# Side-chain preferences of a nanobody against a Sel1 repeat-containing protein

The site on this Sel1 repeat-containing protein from Comamonadaceae posed a mixed chemical problem. Its largely helical surface placed greasy side chains beside acidic and basic ones, so a nanobody had to cover the former without stranding the latter. All structures and outcomes described here were computed, not measured.

Target sequence: MAWWKRIGCGFQLLLIFSLLIGTYTAWWWIDSARTCETQDEYNLRGICLMRIQERAEQGDNAAQWTYGAYLETERREQEARVWQVRAMHGAQDGLDMRDEMIGYCDRKPGFEAHTVESIMLRVVQTSPDAHLTLLQLYTYPGCGALDLDKASAQIPLLTQCAHLSIEHYLRTASEKHYRVPLATRAAIRSNISLCEKELADPPPMGTTVREFMPVRRQSLDALSRSLAALEP

Starting nanobody: QVQLVESGGGLVQAGGSLRLSCAASGIIFSIDPMGWYRQAPGKERELVAGISSFDTSTYYADSVKGRFTISRDNAKNTVYLQMNSLKPEDTAVYYCAAVVDFTRNKDYWGQGTQVTVSS

This is the structural model for those sequences.
């Protein structure tokens, strides 16, 4: 009844190799799963790629975006757009894809200006920090959503330090000979004060952001000068 | 996807010069600021030079002031580090970095480029 007693030395070696292969496969699978948090769209592989794809198929917006970005790195552009557009339309709040949505505006299929704007107008209803994203969209060169009147209306609604985007707005306004409304100038002054507060008592941040603080102070001083230049 | 790609590293004799380039792809106007870090063997990564996204506001570590110059070409989405009068202690892996939106505390890093200064 014990068939294993009939196993020759050569067959025992095959069993040992099979166990070694099995243990290596299990270790590879566990190690792949352990490193998922360090995998981005450029090195997404193995079980983590499978998990992202499964979550994307189940409707997870963040997974849809990540899977689309992976497909883009693999030069599968049309497939990538399907997933990225799907993720954009399903977005309910501040997804990490905001920078890409602005950058893709009128540059990638499915990211037409009116579509990108409509999604962001929905997002801002649940995520007020997305008013910054709208400001960036309304000042982005080469996107059909560029509109300095709409950009001006976003600045009073900002709840965070936005000196970079406000400086870009002021530069765009100057280049287009746009008269910055007085209410917007007052809101810029208020945002400068908020930025000064954040520089003096910064929120918890990574080492990278902290080490750039001297450059940010110089940039904020430049914004203050740009605003002052608008005053007669 | 914002991506940073460094180039221009290599081996150079002391007193020589190198120019590092960092090409950014994707959207960059929400990035503030951009700069160069370096990490020598057995040392912590340190900020070498920084530049704002839309003006010429710059920062330099004391160890490189007067020898290194950071600059930016916004039309090419590229940041440069001109390194003159190189010293053996400048030997390190040099990384391009950018910070996206202070409130999101999100940053981007390049893969690094090796700079080796022989005596």
């Amino acid at each position: 009844m014990a068939w294993w007693k009939r196993i020759g030395c050569g067959f025992q070696l095959l069993l040992i190799f099979s166990l070694l292969i099995g243990t290596y496969t299990a270790w590879w699978w566990i190690d792949s799963a352990r490193t998922c948090e360090t995998q981005d769209e450029y090195n997404l592989r193995g079980i983590c790629l499978m998990r992202i794809q499964e979550r994307a198929e189940q409707g997870d917006n963040a997974a849809q975006w990540t899977y689309g970005a992976y497909l883009e790195t693999e030069r599968r552009e049309q497939e990538a757009r399907v997933w990225q557009v799907r993720a954009m339309h399903g977005a309910q709040d501040g997804l990490d894809m905001r920078d890409e949505m602005i950058g893709y505006c009128d540059r990638k299929p499915g990211f037409e200006a009116h579509t990108v704007e409509s999604i962001m107008l929905r997002v801002v209803q649940t995520s007020p920090d997305a008013h910054l994203t709208l400001l960036q969209l309304y000042t982005y060169p080469g996107c059909g959503a560029l509109d300095l009147d709409k950009a001006s209306a976003q600045i009073p609604l900002l709840t965070q330090c936005a000196h970079l985007s406000i400086e870009h707005y002021l530069r765009t306004a100057s280049e287009k000979h746009y008269r910055v409304p007085l209410a917007t100038r007052a809101a810029i002054r208020s945002n400068i004060s908020l930025c000064e507060k954040e520089l003096a008592d910064p929120p918890p941040m990574g080492t990278t952001v902290r080490e750039f603080m001297p450059v940010r102070r110089q940039s904020l001083d430049a914004l203050s000068r740009s605003l002052a230049a608008l005053e007669p | 996807q914002v991506q940073l790609v460094e180039s221009g590293g290599g081996l150079v004799q002391a007193g020589g010069s190198l120019r590092l380039s960092c090409a950014a792809s994707g959207i960059i106007f929400s990035i503030d600021p951009m700069g160069w870090y370096r990490q020598a063997p057995g040392k912590e990564r340190e900020l070498v030079a920084g530049i704002s996204s839309f003006d010429t506001s710059t920062y330099y570590a004391d160890s490189v002031k007067g020898r290194f110059t950071i600059s930016r070409d916004n039309a090419k989405n590229t940041v440069y580090l001109q390194m003159n009068s190189l010293k053996p202690e400048d030997t390190a892996v040099y990384y391009c970095a950018a910070v996206v939106d202070f409130t999101r505390n999100k940053d981007y890093w390049g893969q690094g480029t090796q700079v080796t200064v022989s005596s």

Numbering ran sequentially along each chain. Each mutant was made from, and compared with, the best design so far, termed the reference.

## CDR3 and the neighboring loops

The first mutant combined Phe29Leu, Val100His and Lys106Arg. Phe29 had rested against the target's Ile102, Gln136 and Tyr140, while Val100 and Lys106 grazed its Asp99 and Asp96, respectively. The combination was predicted to be deleterious. No reliable pose emerged, and although a smaller side chain at 29 may have covered less surface, no mutation could be singled out.

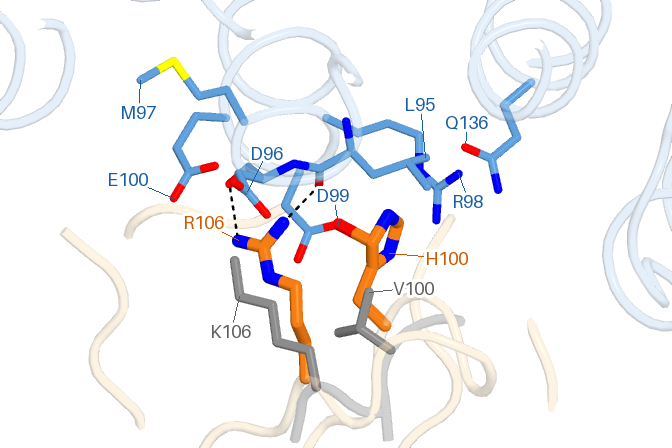
Lys106Arg and Val100His near target residues Leu95 to Glu100, with old side chains gray, new ones orange and the target blue. Each close-up shows one of several predicted models, with close polar atoms joined by dashes; only those that persist from model to model count as bonds in the text.

Asp101His and Phe102His altered adjacent CDR3 residues. Asp101 had only brushed the target's Leu132, whereas Phe102 lay among its Glu198, Pro203, Met205, Val209, Met213 and Arg216. This mutant ranked far worse and could not be placed with confidence. A smaller, polar ring plausibly suited that mostly hydrophobic pocket poorly.

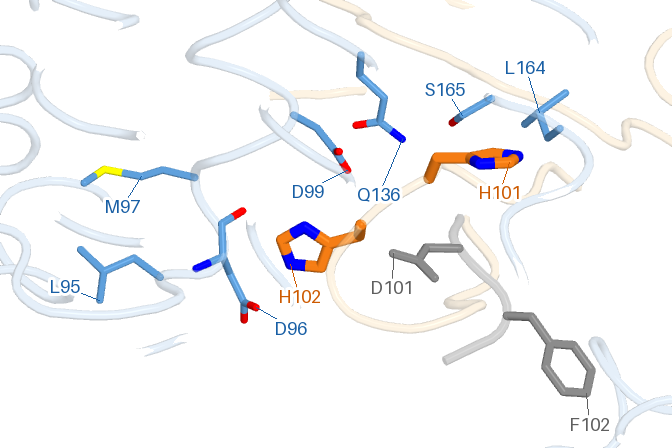
Phe102His and Asp101His superimposed on the reference pose, with target Asp99, Gln136 and Leu164.

Ile51Met was paired with Asp107Asn. Ile51 had marginal contact with the target's Val215, and Asp107 hydrogen-bonded to its Thr208. The pair was computed to be unfavorable, leaving the binding mode uncertain. A neutral amide may have accepted that hydrogen bond less well than a carboxylate.

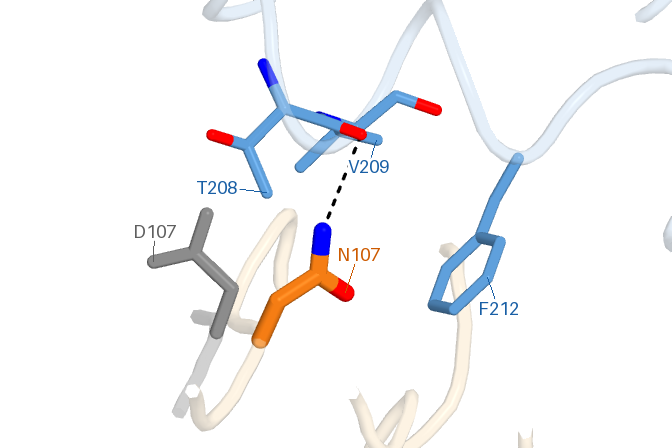
Asp107Asn beside target Thr208, Val209 and Phe212.

In the Pro33Leu, Asp101Thr mutant, the replaced proline had sat against the target's Phe212 and Val215, and the aspartate near its Leu132. Binding was predicted to be worse. Without a dependable pose, the cost could not be assigned to either site.

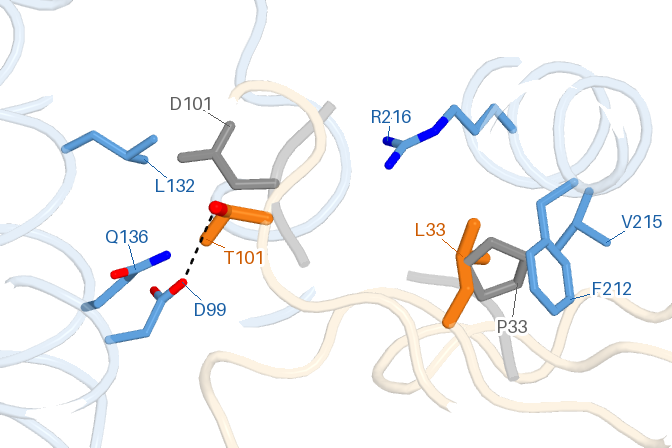
Pro33Leu and Asp101Thr with target Leu132, Phe212, Val215 and Arg216.

Gly35Phe enlarged a residue that skimmed the target's Phe212, and Phe102Tyr added a hydroxyl to the ring lying by its Val209 and Met213. Together they were predicted to be severely damaging, and no convincing complex formed. Either crowding at 35 or a buried polar group at 102 could have been responsible.

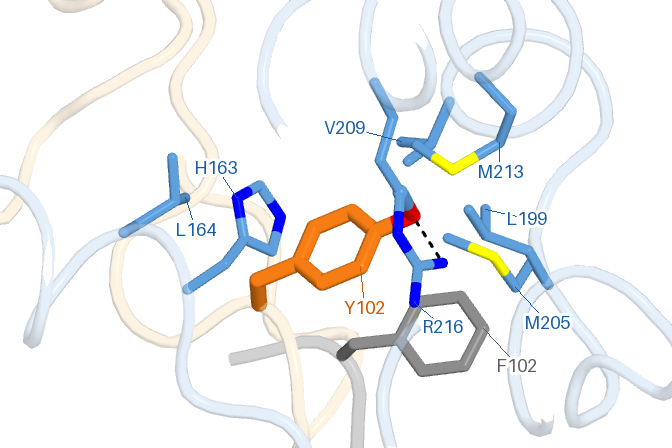
Phe102Tyr among target Met205, Val209, Met213 and Arg216.

## CDR2 with CDR1 and CDR3

Ile31Lys and Ser57Val replaced residues that had, respectively, grazed the target's Leu164 and leaned on its Gln218. The result was computed to be strongly unfavorable. The pose was unresolved, so a new charge near leucine and the loss of a small polar group near glutamine remained only possible causes.

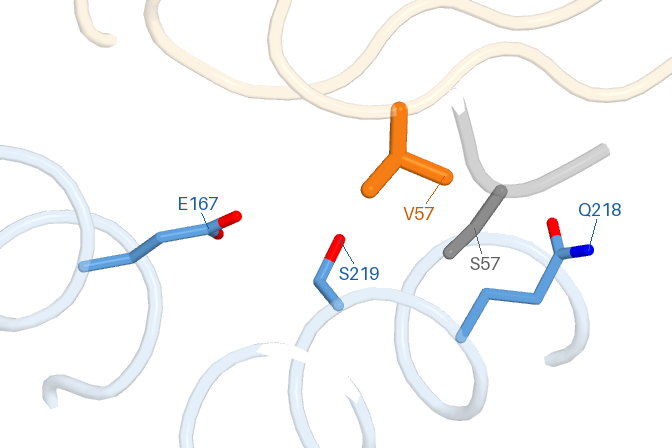
Ser57Val near target Glu167, Gln218 and Ser219.

Asp55Leu accompanied Asn105Glu. Asp55 had no persistent partner, but Asn105 lay against the target's Met205 and hydrogen-bonded to the backbone of its Gly206. This mutant was predicted to bind much worse, with no trustworthy placement. Glutamate, being longer and unable to donate a hydrogen bond, may have fitted that loop poorly.

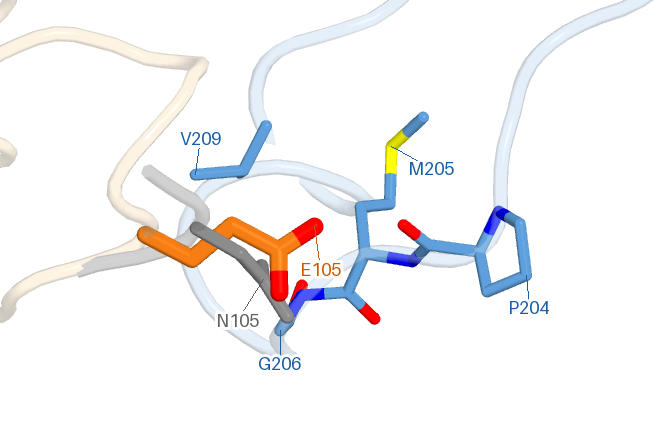
Asn105Glu beside target Pro204, Met205 and Gly206.

Ile31Tyr, Tyr59Met and Thr103Ile were introduced together. The original residues had met the target at Leu164 (lightly), at Pro214 and Val215, and at Gln160, respectively. The set was predicted to be neutral, and the reference was retained. Tyr31 hydrogen-bonded to the target's His168, Met59 and Ile103 kept their predecessors' partners, and the binder's Gln1 lost the target's Glu41. Small gains and losses may have cancelled.

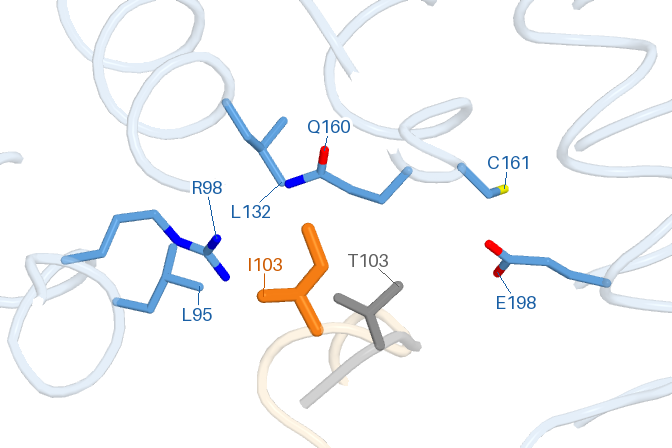
Thr103Ile with target Leu95, Gln160 and Glu198.

Arg104His, made alone, replaced an arginine that formed a salt bridge with the target's Asp99. It ranked worse and gave no well-defined pose. Histidine, shorter and mostly uncharged, probably could not reproduce arginine's reach into this acidic region.

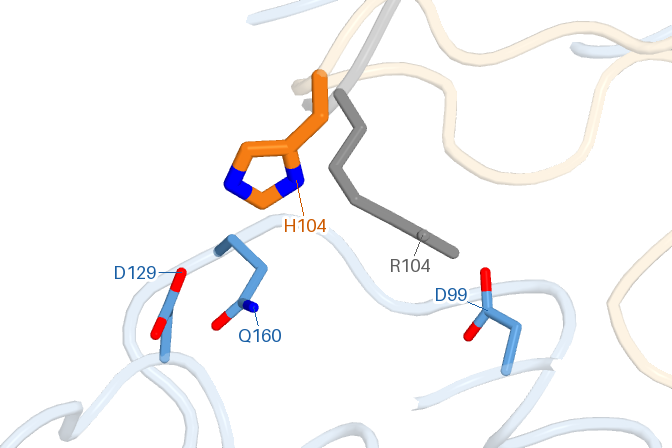
Arg104His near target Asp99, Asp129 and Gln160.

## The surface around target Phe212

Pro33Ile changed only the proline lying against the target's Phe212 and Val215. It was predicted to be beneficial and became the reference. Isoleucine kept both partners and also reached the target's Leu164 and Arg216, suggesting that it filled the hollow more completely. Leucine's earlier showing could have reflected its different branching or its companion mutation. Elsewhere, the binder's Arg45 and Arg104 gained salt bridges to the target's Glu211 and Asp96, while the binder's Tyr37 lost the target's Thr208.

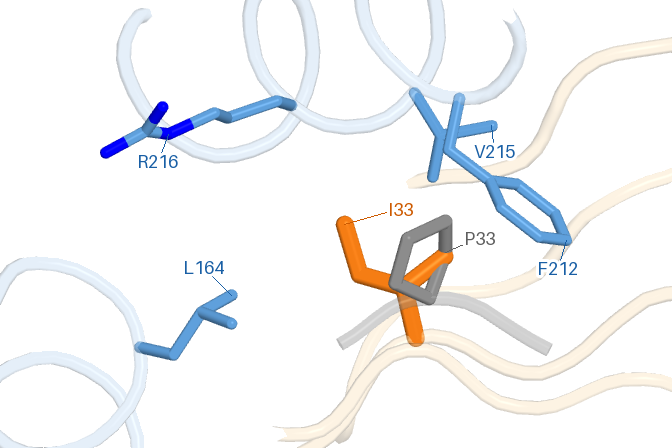
Pro33Ile among target Leu164, Phe212, Val215 and Arg216.

Met34Thr shortened a residue with only glancing contact to the target's Phe212. The mutation was computed to be unfavorable. Thr34 made the same faint contact, but the binder's Arg45 salt bridge and Ala97 packing disappeared as other contacts formed. The effect was probably indirect, through the seating of the nanobody.

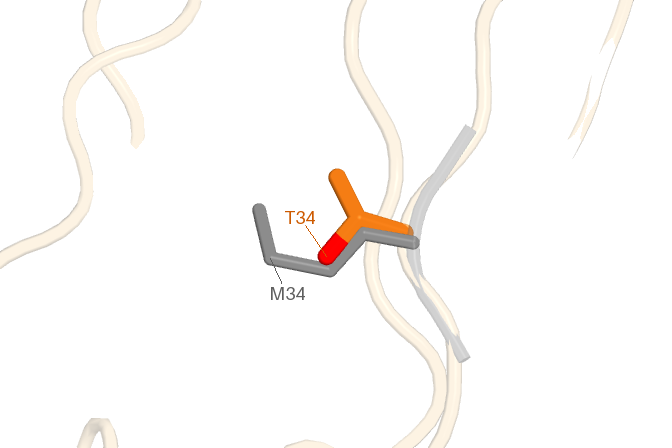
Met34Thr, with no target residue near enough to be drawn.

Ala97Met lengthened a side chain that fitted against the target's Phe212. It was predicted to be highly deleterious, and the complex could no longer be modelled reliably. There was probably too little room for so long a residue.

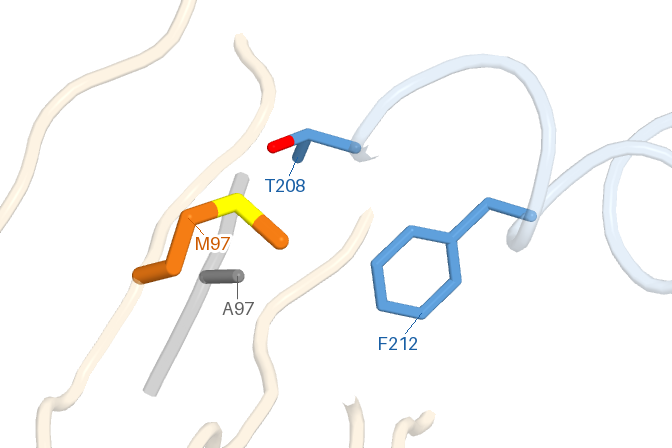
Ala97Met beside target Thr208 and Phe212.

## The flanking helices and loop bases

Asp32Thr, Met34Thr and Phe54Asp were combined. Asp32 and Met34 had lightly touched the target's Leu164 and Phe212, respectively, and Phe54 had lain against its His168 and Arg171. The mutant was predicted to bind better, and all three mutations were carried forward. The pose shifted, bringing the binder's Ile28 onto the target's Ile102 and Tyr140 as Phe29 left that tyrosine. Thr32 had no steady partner, Thr34 still grazed Phe212, and Asp54 lay loosely by the target's Arg171, Ser219 and Ala222. An acid near arginine may have helped, but credit could not be divided, and Met34Thr alone had been unfavorable.

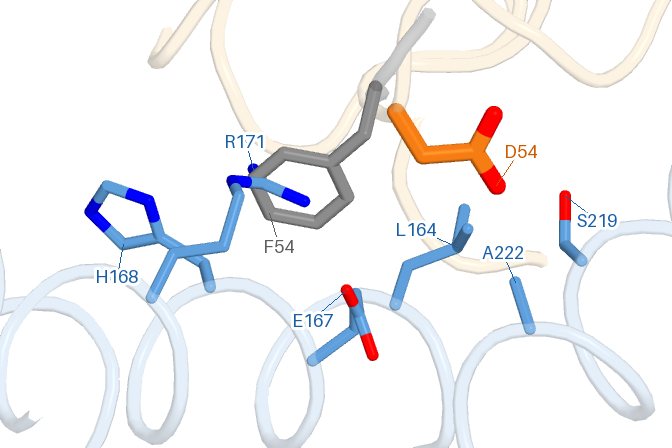
Phe54Asp near target His168, Arg171, Ser219 and Ala222.

Asp101Asn and Arg104Leu removed two charges from CDR3. Asp101 had remained at the edge of the target's Leu132, and Arg104 now rested on its Leu95. The pair ranked worse. Asn101 brushed the target's Asp99 and Leu132, Leu104 only skimmed its Leu95 and Arg98, and the binder's Ser57 lost a hydrogen bond to the target's Ser219 backbone. As with histidine, a shorter residue at 104 may have lacked the necessary reach.

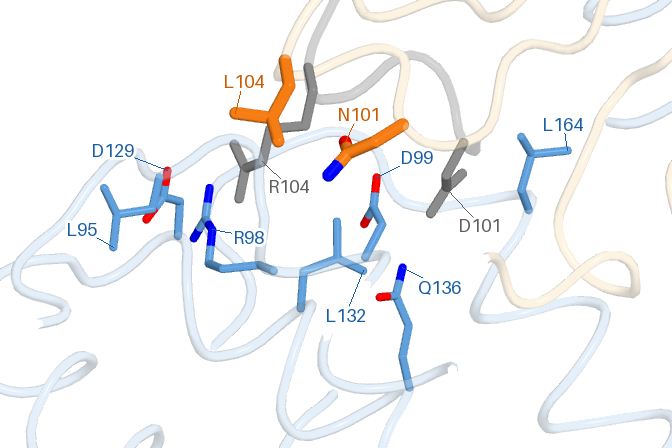
Arg104Leu and Asp101Asn with target Leu95, Arg98, Asp99 and Leu132.

Ile28Arg, Val100Lys and Asp101Leu followed. Ile28 had covered the target's Ile102, Gln136 and Tyr140, while the other two residues were peripheral to its Asp99 and Leu132. This combination was computed to be very unfavorable and yielded no credible pose. Placing a charge on the largely hydrophobic patch at 28 was one plausible cause.

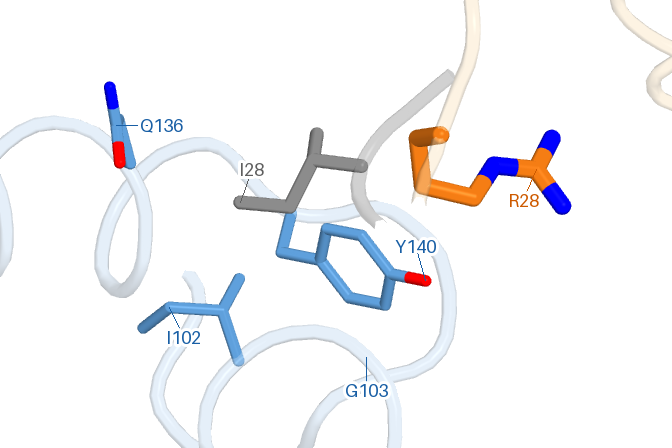
Ile28Arg beside target Ile102, Gln136 and Tyr140.

Ser52Gly removed a hydroxyl that hydrogen-bonded to the target's Ser219, and Ala97Val enlarged a residue by then only faintly touching its Phe212. The pair was predicted to be advantageous and was kept. Gly52 grazed the target's Val215 and Ser219, and Val97 its Thr208 and Phe212. The binder's Ser53 and Asp54 settled against the target's Leu164 and Ala222, although its Asp107 lost a hydrogen bond and its Arg72 approached the like-charged target Arg171. Glycine may have let CDR2 sit closer, and valine evidently fitted where methionine had not, but neither was tested alone.

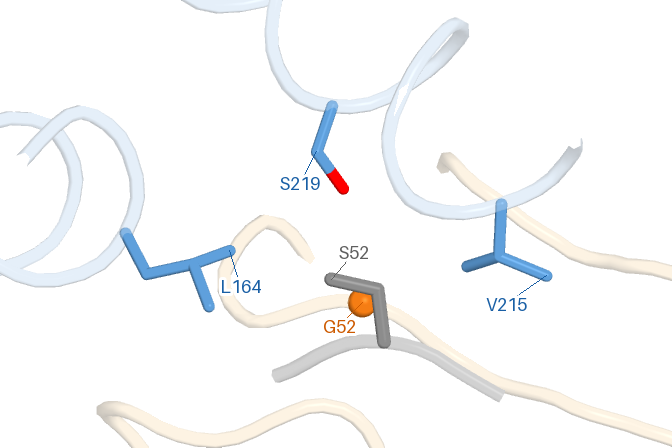
Ser52Gly near target Leu164, Val215 and Ser219.

## The resulting interface

The best design carried Asp32Thr, Pro33Ile, Met34Thr, Ser52Gly, Phe54Asp and Ala97Val. It ranked far better than the start, with a confidently predicted interface.

Final nanobody: QVQLVESGGGLVQAGGSLRLSCAASGIIFSITITGWYRQAPGKERELVAGIGSDDTSTYYADSVKGRFTISRDNAKNTVYLQMNSLKPEDTAVYYCVAVVDFTRNKDYWGQGTQVTVSS

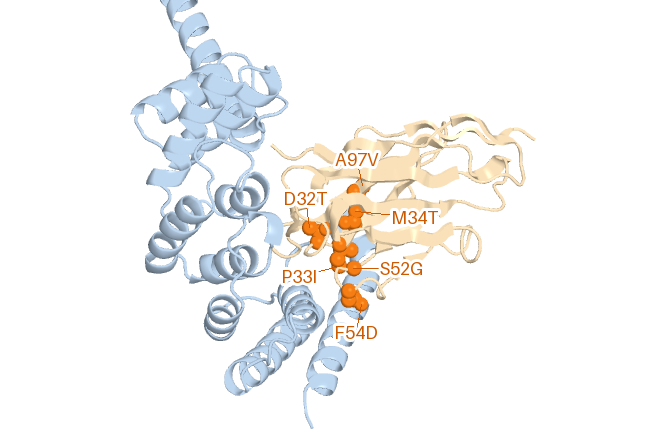
The final complex, with the target pale blue, the binder pale orange and side chains differing from the start as orange spheres.

The predictions favored hydrophobic coverage of the target's Phe212 region by the binder's Ile33, Tyr37, Leu47, Val99 and Phe102, with Ile33 the only gain isolated by a single mutation. The binder's Ile28 covered a second patch at the target's Ile102 and Tyr140. Polar side chains suited the rim, where the binder's Tyr37 hydrogen-bonded to the target's Glu211, and its Ser53, Ser57 and Asn105 to the target backbone. Arginine was preferred at binder position 104 and a compact residue at 97, while Gly52 and Asp54 were supported only in combination.

The clearest substitutions to avoid, by prediction, were methionine at 97, histidine at 104 and threonine at 34 on its own. More tentatively, the predictions disfavored polar rings at 102, bulk at 35, and new charges at 28, 31 or 105.